# Tuning a minibinder against a Pseudomonas acetyltransferase

The target is a Pseudomonas protein of the GNAT acetyltransferase family, and the sequence used here may be just one domain of it. The site spans a leucine-rich helix, nearby aromatic side chains and the edge of a beta sheet, with charged residues around the rim.

Target sequence: MLPAVRRLGLAGRLYRSLEALARADGVEVMYLHTHPFLPGAIDFWQRQGFEVVDVEADPIWQTIHMHQLL

The starting binder has 82 residues: SEEERRELAASLSPARERLKYSDLSFFPEIRDDRRFRRIRDEVSDADRARRVEEISRYKPSREKARELLEEAADRLAEELLS

Predicted structure:
Amino acid sequence: MLPAVRRLGLAGRLYRSLEALARADGVEVMYLHTHPFLPGAIDFWQRQGFEVVDVEADPIWQTIHMHQLL
Amino acid sequence: SEEERRELAASLSPARERLKYSDLSFFPEIRDDRRFRRIRDEVSDADRARRVEEISRYKPSREKARELLEEAADRLAEELLS
Repeated sequence: MLPAVRRLGLAGRLYRSLEALARADGVEVMYLHTHPFLPGAIDFWQRQGFEVVDVEADPIWQTIHMHQLL
Repeated sequence: SEEERRELAASLSPARERLKYSDLSFFPEIRDDRRFRRIRDEVSDADRARRVEEISRYKPSREKARELLEEAADRLAEELLS
């Protein structure tokens, strides 16, 4: 795997393409969940405009819920 | 070239995996949906009511979000392979 693929640049471009399709389809809210043990995931989504709206108390997964109002 | 296409497709797999793991969707109702539970002391009553009203106008499914992700990935792959 090329080192450049491990950067968030391609993932950011992919999300921006997805966001454009969602806006064209009339989506008003994007939602996702992620986990604190995934390196860089929360920072990545915050850079895309997501905000944390809930954190589950599950001691194993600690699922973090984020959303973005389009 | 064919080799460039194959290499680029392999390079996109980690980005697609990251977004697929996030399970994107849109929810019409927040109050009783465990996936959209809010931290109470971070949201005022007025902000909550406004967000519920805004979300209730559109109700996409997880299947729709997945379809859009695959289309976005296909479009990006074609752009990069051109």

The binder's first and third helices lie against the target helix carrying L10, L14 and L18, while a short binder strand pairs with the backbone of target Y31. Nothing here is measured: every structure and outcome is computed. Each mutant is built on the best design so far, called the template, and compared with it.

## 1. Positions 58 and 76

The call for Y to V at position 58 with L to W at position 76 is that predicted binding goes down. In the template, binder Y58 hydrogen bonds to target D25 and touches V27, while binder L76 rests on target R13 and L14. The mutant has no reliable pose. Valine cannot make that hydrogen bond and tryptophan may crowd the helix, so either could be responsible. Neither is kept.

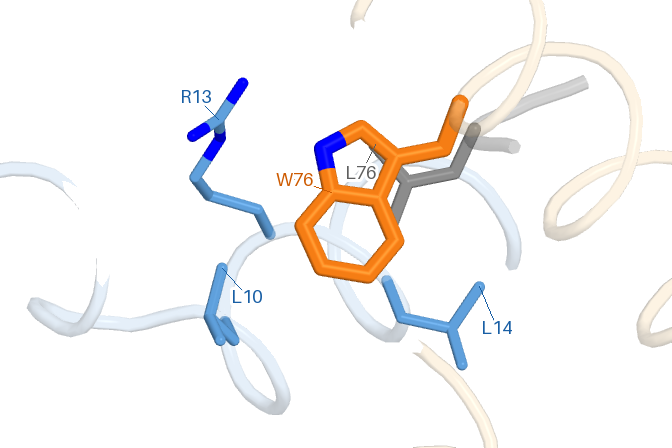
L to W at position 76, with the old side chain gray, the new one orange, and target L10, R13 and L14 blue. Dashes in these pictures mark polar contacts in a single prediction; some don't hold up in repeat predictions, and the text doesn't count them.

## 2. Positions 8 and 62

When you put L to I at position 8 and R to Q at position 62 into the binder, predicted affinity rises. Neither position holds a steady target contact before or after, so the effect seems indirect. The pose shifts: binder D23 hydrogen bonds to target H33, binder F26 meets target M30, and binder F27 pairs backbones with target V29, although binder S22 leaves target L32. This mutant becomes the template.

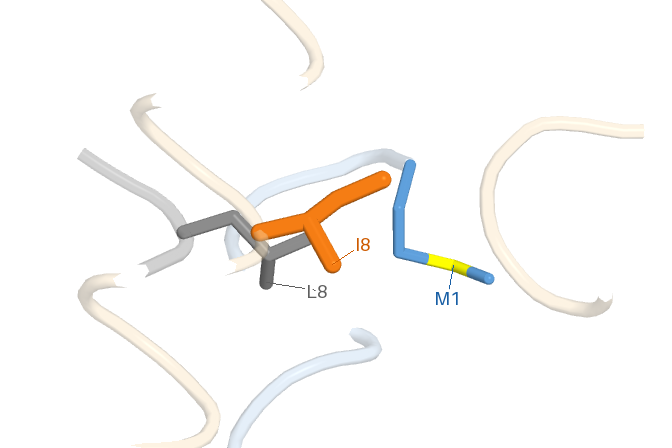
L to I at position 8, shown with target M1.

## 3. Positions 4, 29 and 55

Per the model, E to A at position 4, E to S at position 29 and I to A at position 55 together probably boost affinity. Position 4 makes no steady contact, and position 55 gives up its packing on target Y31. Position 29 grazes target E28, so removing its negative charge may ease repulsion. Elsewhere, binder D33 gains contact with target V29 and a hydrogen bond to H67, while binder R31 loses a hydrogen bond to target E28. All three replacements carry forward.

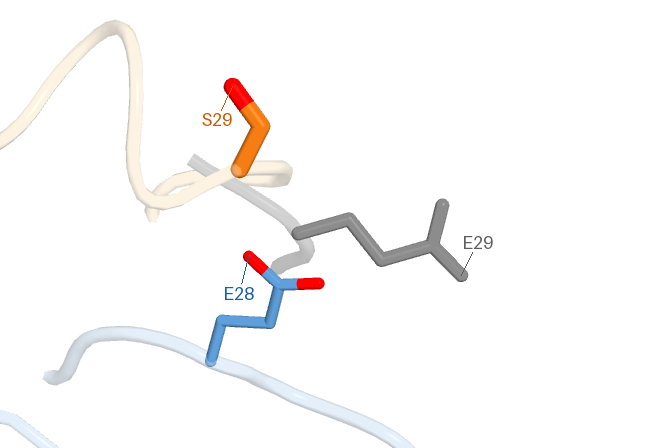
E to S at position 29 near target E28, with the old binder laid onto the new pose.

## 4. Positions 4 and 44

With A to M at position 4 and S to R at position 44, the binder is predicted to be tighter than the template. Binder M4 stays off the target, but R44 forms a salt bridge with target D54 where serine had no steady contact. Binder R48 also gains one with target D58. Charge pairing along this acidic edge is a plausible cause, and both replacements are kept.

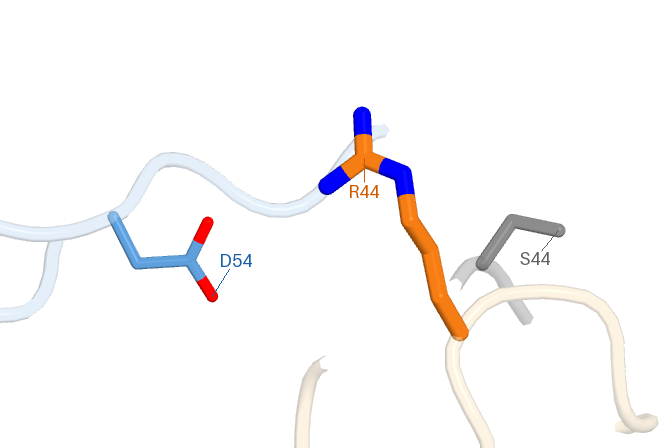
S to R at position 44 beside target D54, with the old binder laid onto the new pose.

## 5. Positions 22 and 26

Modelling S to L at position 22 with F to D at position 26 suggests far poorer binding. Binder S22 sits against target L32, hydrogen bonding to W45 and the backbone of H33. Binder F26 lies among target A22, V27 and M30. No dependable pose emerges, but leucine may overfill a small polar niche, and aspartate would put a charge in a greasy patch. The template stands.

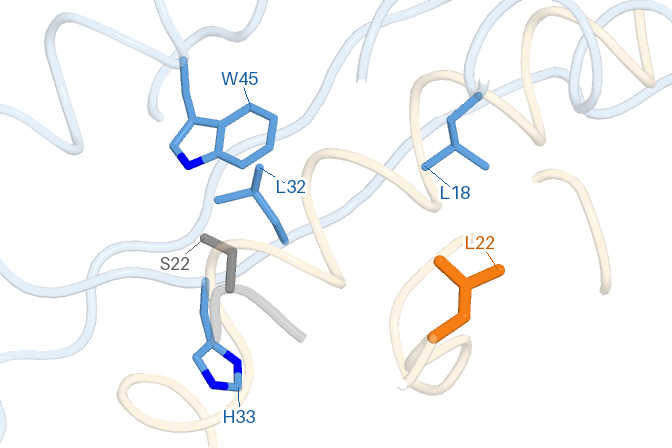
S to L at position 22, laid onto the earlier pose, with target L18, L32, H33 and W45.

## 6. Positions 11 and 68

The prediction marks S to D at position 11 with L to T at position 68 as affinity-enhancing. Binder S11 only brushes target R7 and L10, whereas D11 makes a salt bridge with R7. Binder T68 keeps the contact with target L21 and adds L18. Binder L19, F26 and I30 also gain packing, though binder R48 loses its salt bridge. Either replacement could supply the gain, and both join the template.

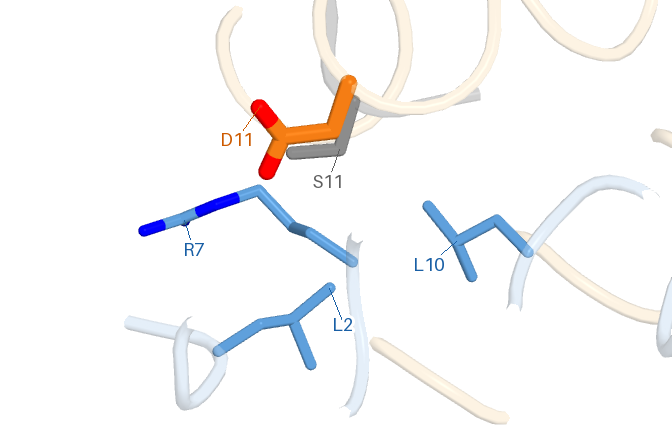
S to D at position 11, with target L2, R7 and L10.

## 7. Positions 19 and 22

For L to W at position 19 with S to E at position 22, the computed call is that binding is sharply down. Binder L19 nestles among target L14, Y15, F44 and W45, and binder S22 also leans on W45. The mutant cannot be placed reliably, perhaps because both side chains grow in a confined space. Both are dropped.

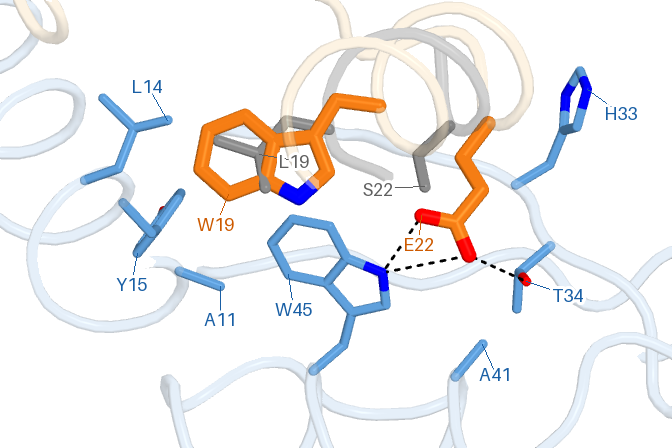
L to W at position 19 and S to E at position 22, with target residues including L14, Y15, H33 and W45.

## 8. Positions 15, 19 and 23

Put in A to L at position 15, L to W at position 19 and D to G at position 23, and predicted affinity falls steeply. Binder A15 lies close against target L10 and A11, a helical turn from binder L19, and binder D23 hydrogen bonds to target H33. With no trustworthy pose, one guess is that added bulk pushes the first helix away. The template is unchanged.

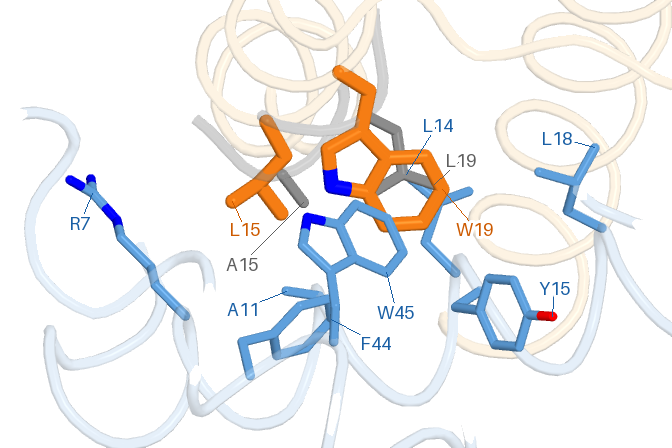
L to W at position 19 and A to L at position 15, with target residues including A11, L14, Y15 and W45.

## 9. Positions 19 and 25

According to the model, L to W at position 19 with S to A at position 25 probably lowers affinity a great deal. Binder A25 keeps the backbone hydrogen bond to target Y31. Binder W19 touches all of leucine's partners plus target L18, but binder A15, I30 and R37 lose contact with target L10, L69 and Y31, respectively. The big ring may fit only by unsettling the rest of the interface. Neither replacement is kept.

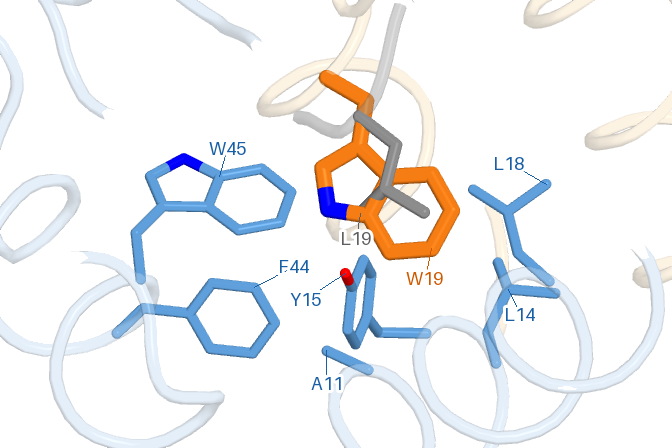
L to W at position 19 among target A11, L14, Y15, L18, F44 and W45.

## 10. Positions 3 and 12

With E to R at position 3 and L to V at position 12, the binder is expected to be far looser than the template. Binder L12 rests on target L10, and the shorter valine loses that contact. Valine also suits helices less well. Position 3 has no steady partner either way, although its charge reversal could contribute. The template stays.

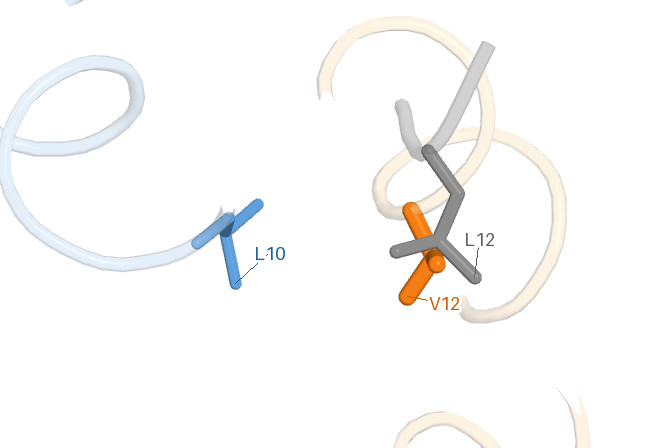
L to V at position 12 beside target L10.

## 11. Positions 11, 12 and 16

Modelling D to E at position 11, L to A at position 12 and R to M at position 16 suggests poorer binding. Binder E11 keeps its charge but trades the salt bridge with target R7 for contact with L10, which binder A12 now only skims. Binder M16 touches target L14 as arginine does. The weakened contacts at positions 11 and 12 are the likelier causes, and nothing carries forward.

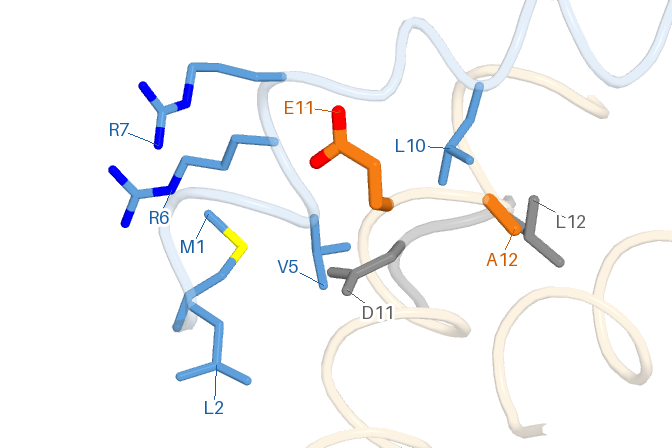
D to E at position 11 and L to A at position 12, with target residues including R7 and L10.

## 12. Positions 3 and 19

E to R at position 3 with L to W at position 19 is predicted to be strongly affinity-reducing. Binder E3 has no steady target contact, while binder L19 fills the pocket by target Y15 and W45. No credible pose results. Crowding is plausible, but both replacements appear in earlier losing mutants, so the blame cannot be divided. Both are discarded.

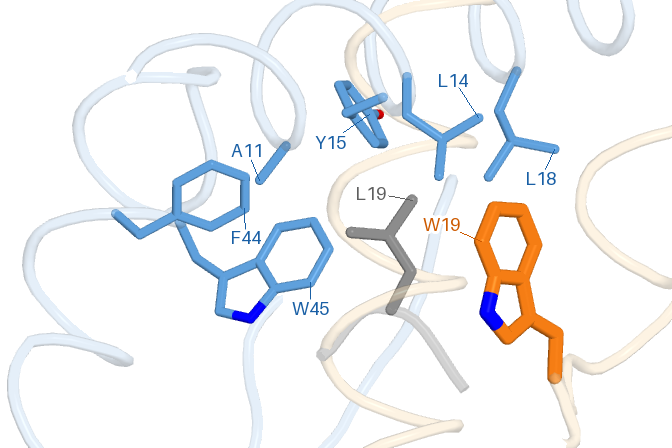
L to W at position 19, laid onto the earlier pose, with target residues including L14, Y15, F44 and W45.

## 13. Positions 23 and 56

The call for D to G at position 23 with S to A at position 56 is that predicted binding is about flat. Glycine loses the hydrogen bond to target H33, and position 56 stays off the target. Other contacts come and go, with binder S25 and D33 settling against target Y31 and H67, respectively. The lost bond appears dispensable in this setting, but with no gain the template stays.

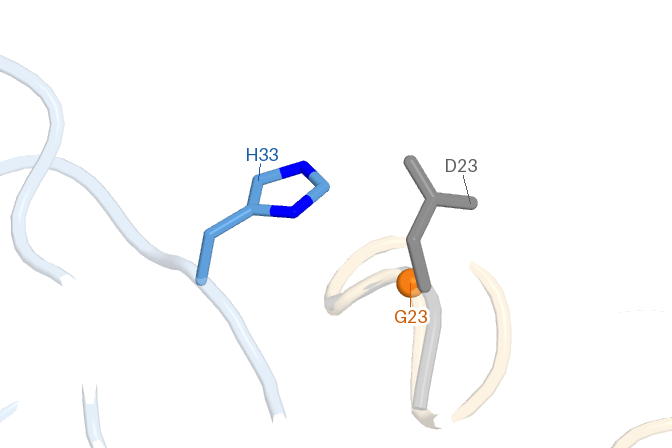
D to G at position 23 beside target H33.

## 14. Positions 12 and 33

When you introduce L to V at position 12 and D to Y at position 33, predicted affinity drops greatly. Binder Y33 keeps aspartate's contact with target V29 and its hydrogen bond to H67, and adds packing on Y31 and H67. Binder V12 again loses target L10, and binder D23, F27 and R37 each shed a contact. Valine is a suspect, though tyrosine may disturb its neighbours too. Neither is adopted.

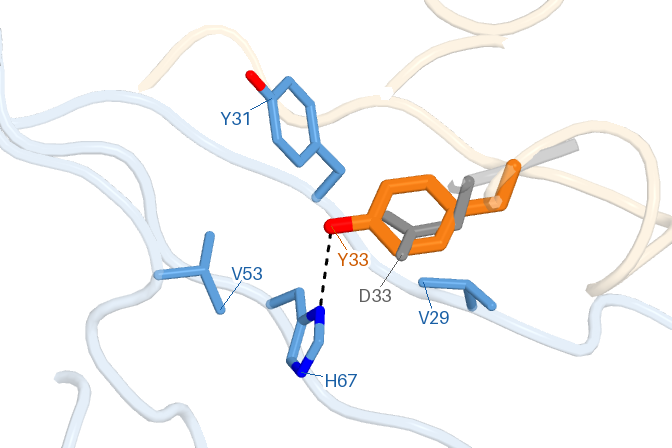
D to Y at position 33, with target V29, Y31, V53 and H67.

## 15. Positions 19 and 72

Per the model, L to Y at position 19 with A to L at position 72 probably lowers affinity by a wide margin. Binder L19 occupies the hydrophobic pocket, and binder A72 sits directly against target S17 and L18. The mutant finds no convincing pose, possibly because neither place has room for more bulk. The template holds.

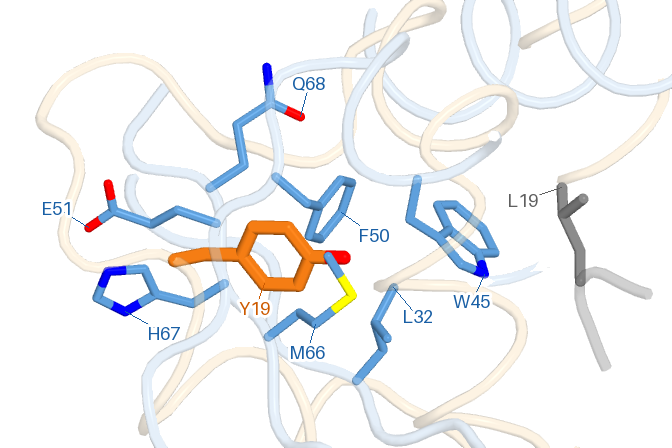
L to Y at position 19, laid onto the earlier pose, with target residues including L32, W45 and F50.

## 16. Positions 76 and 80

With L to V at position 76 and L to W at position 80, the binder is modelled as much looser than the template. Binder L76 covers target R13 and L14, while binder L80 only grazes target L10 and R13. The new pose is uncertain. Valine may leave a gap, or tryptophan may be too large for the rim. Both are set aside.

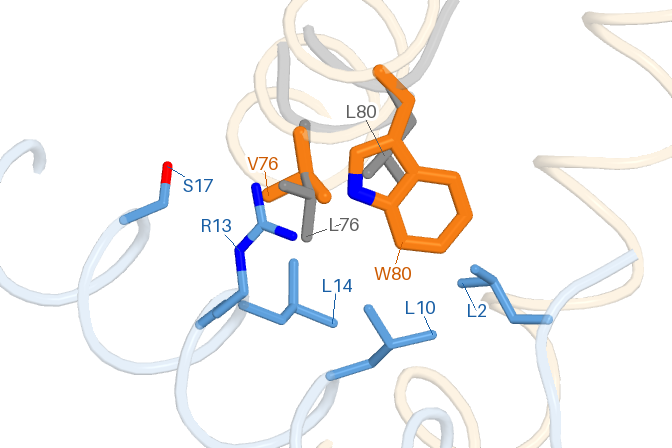
L to V at position 76 and L to W at position 80, with target L2, L10, R13, L14 and S17.

## 17. Positions 15 and 37

Modelling A to W at position 15 with R to N at position 37 suggests much poorer binding. Binder A15 fits against target L10 and A11, and binder R37 lies on target Y31 and V53. No reliable pose shows what happens, but tryptophan could wedge the helices apart, and asparagine may be too short to reach the sheet. The template remains.

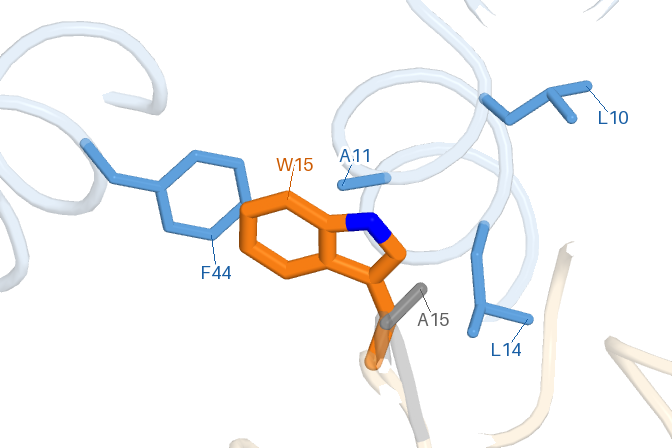
A to W at position 15, with target L10, A11, L14 and F44.

## 18. Positions 40 and 80

The prediction labels R to Q at position 40 with L to R at position 80 as strongly affinity-reducing. Binder R40 forms a salt bridge with target D54 and leans on H65, and binder L80 lies near target R13. The mutant's placement is unresolved. Glutamine cannot keep the charge pair, and arginine at position 80 could repel target R13. Neither is kept.

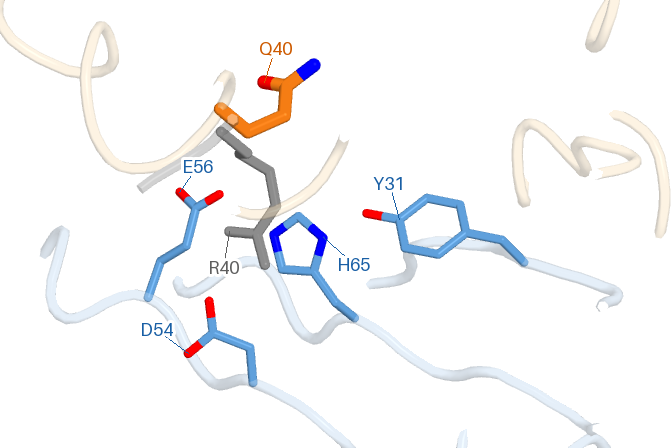
R to Q at position 40, with target Y31, D54, E56 and H65.

## 19. Positions 19 and 30

For L to W at position 19 with I to V at position 30, the computed call is that binding is far down. Binder L19 sits against target L14, Y15, F44 and W45, and binder I30 touches target L69. No firm pose emerges. An overfilled pocket would fit the other results at position 19, though the shorter valine may add to the loss. The template stands.

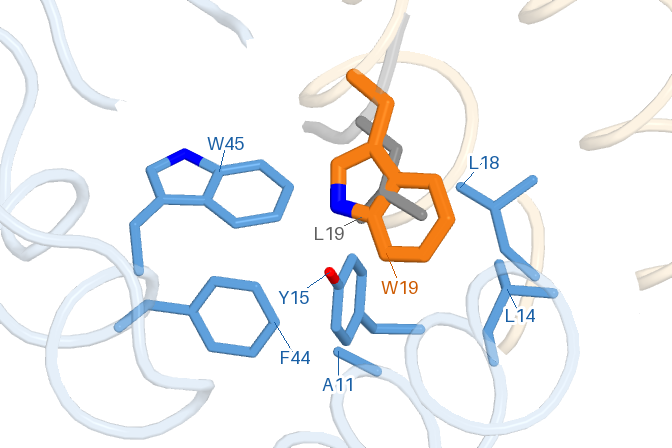
L to W at position 19, surrounded by target A11, L14, Y15, L18, F44 and W45.

## The resulting design

The best design overall is mutant 6: SEEMRREIAADLSPARERLKYSDLSFFPSIRDDRRFRRIRDEVRDADRARRVEEASRYKPSQEKARETLEEAADRLAEELLS

Relative to the start, it carries E to M at position 4, L to I at position 8, S to D at position 11, E to S at position 29, S to R at position 44, I to A at position 55, R to Q at position 62 and L to T at position 68. It is predicted to bind far better, and its interface is modelled with confidence.

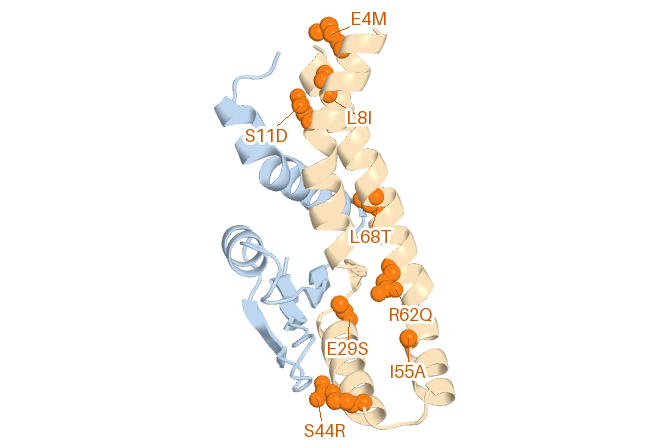
The final complex, with the target pale blue, the binder pale orange, and side chains that differ from the start as orange spheres.

## What this target wants

The predictions favor a closely fitted hydrophobic core. That means leucine at binder positions 12, 19 and 76 against the target helix, alanine at 15 and 72 where space seems tight, and a small, hydrogen-bonding serine at 22 beside target W45. Binder positions 25 and 27 pair their backbones with the target's sheet, while phenylalanine at 26 covers a nonpolar patch.

Around the rim, they favor complementary charges: binder D11 and E79 opposite target R7 and R13, binder R40 and R44 by target D54, and binder K64 by target D25. A neutral residue at binder position 29 and threonine at 68 also accompany gains.

They argue against aromatic rings at binder position 19, extra bulk at 15, 22 or 72, shorter side chains at 12, a charge at 26, and valine or tryptophan at 76. Every mutant combines replacements, so these preferences are inferences, with the most repeated evidence pointing to leucine at position 19.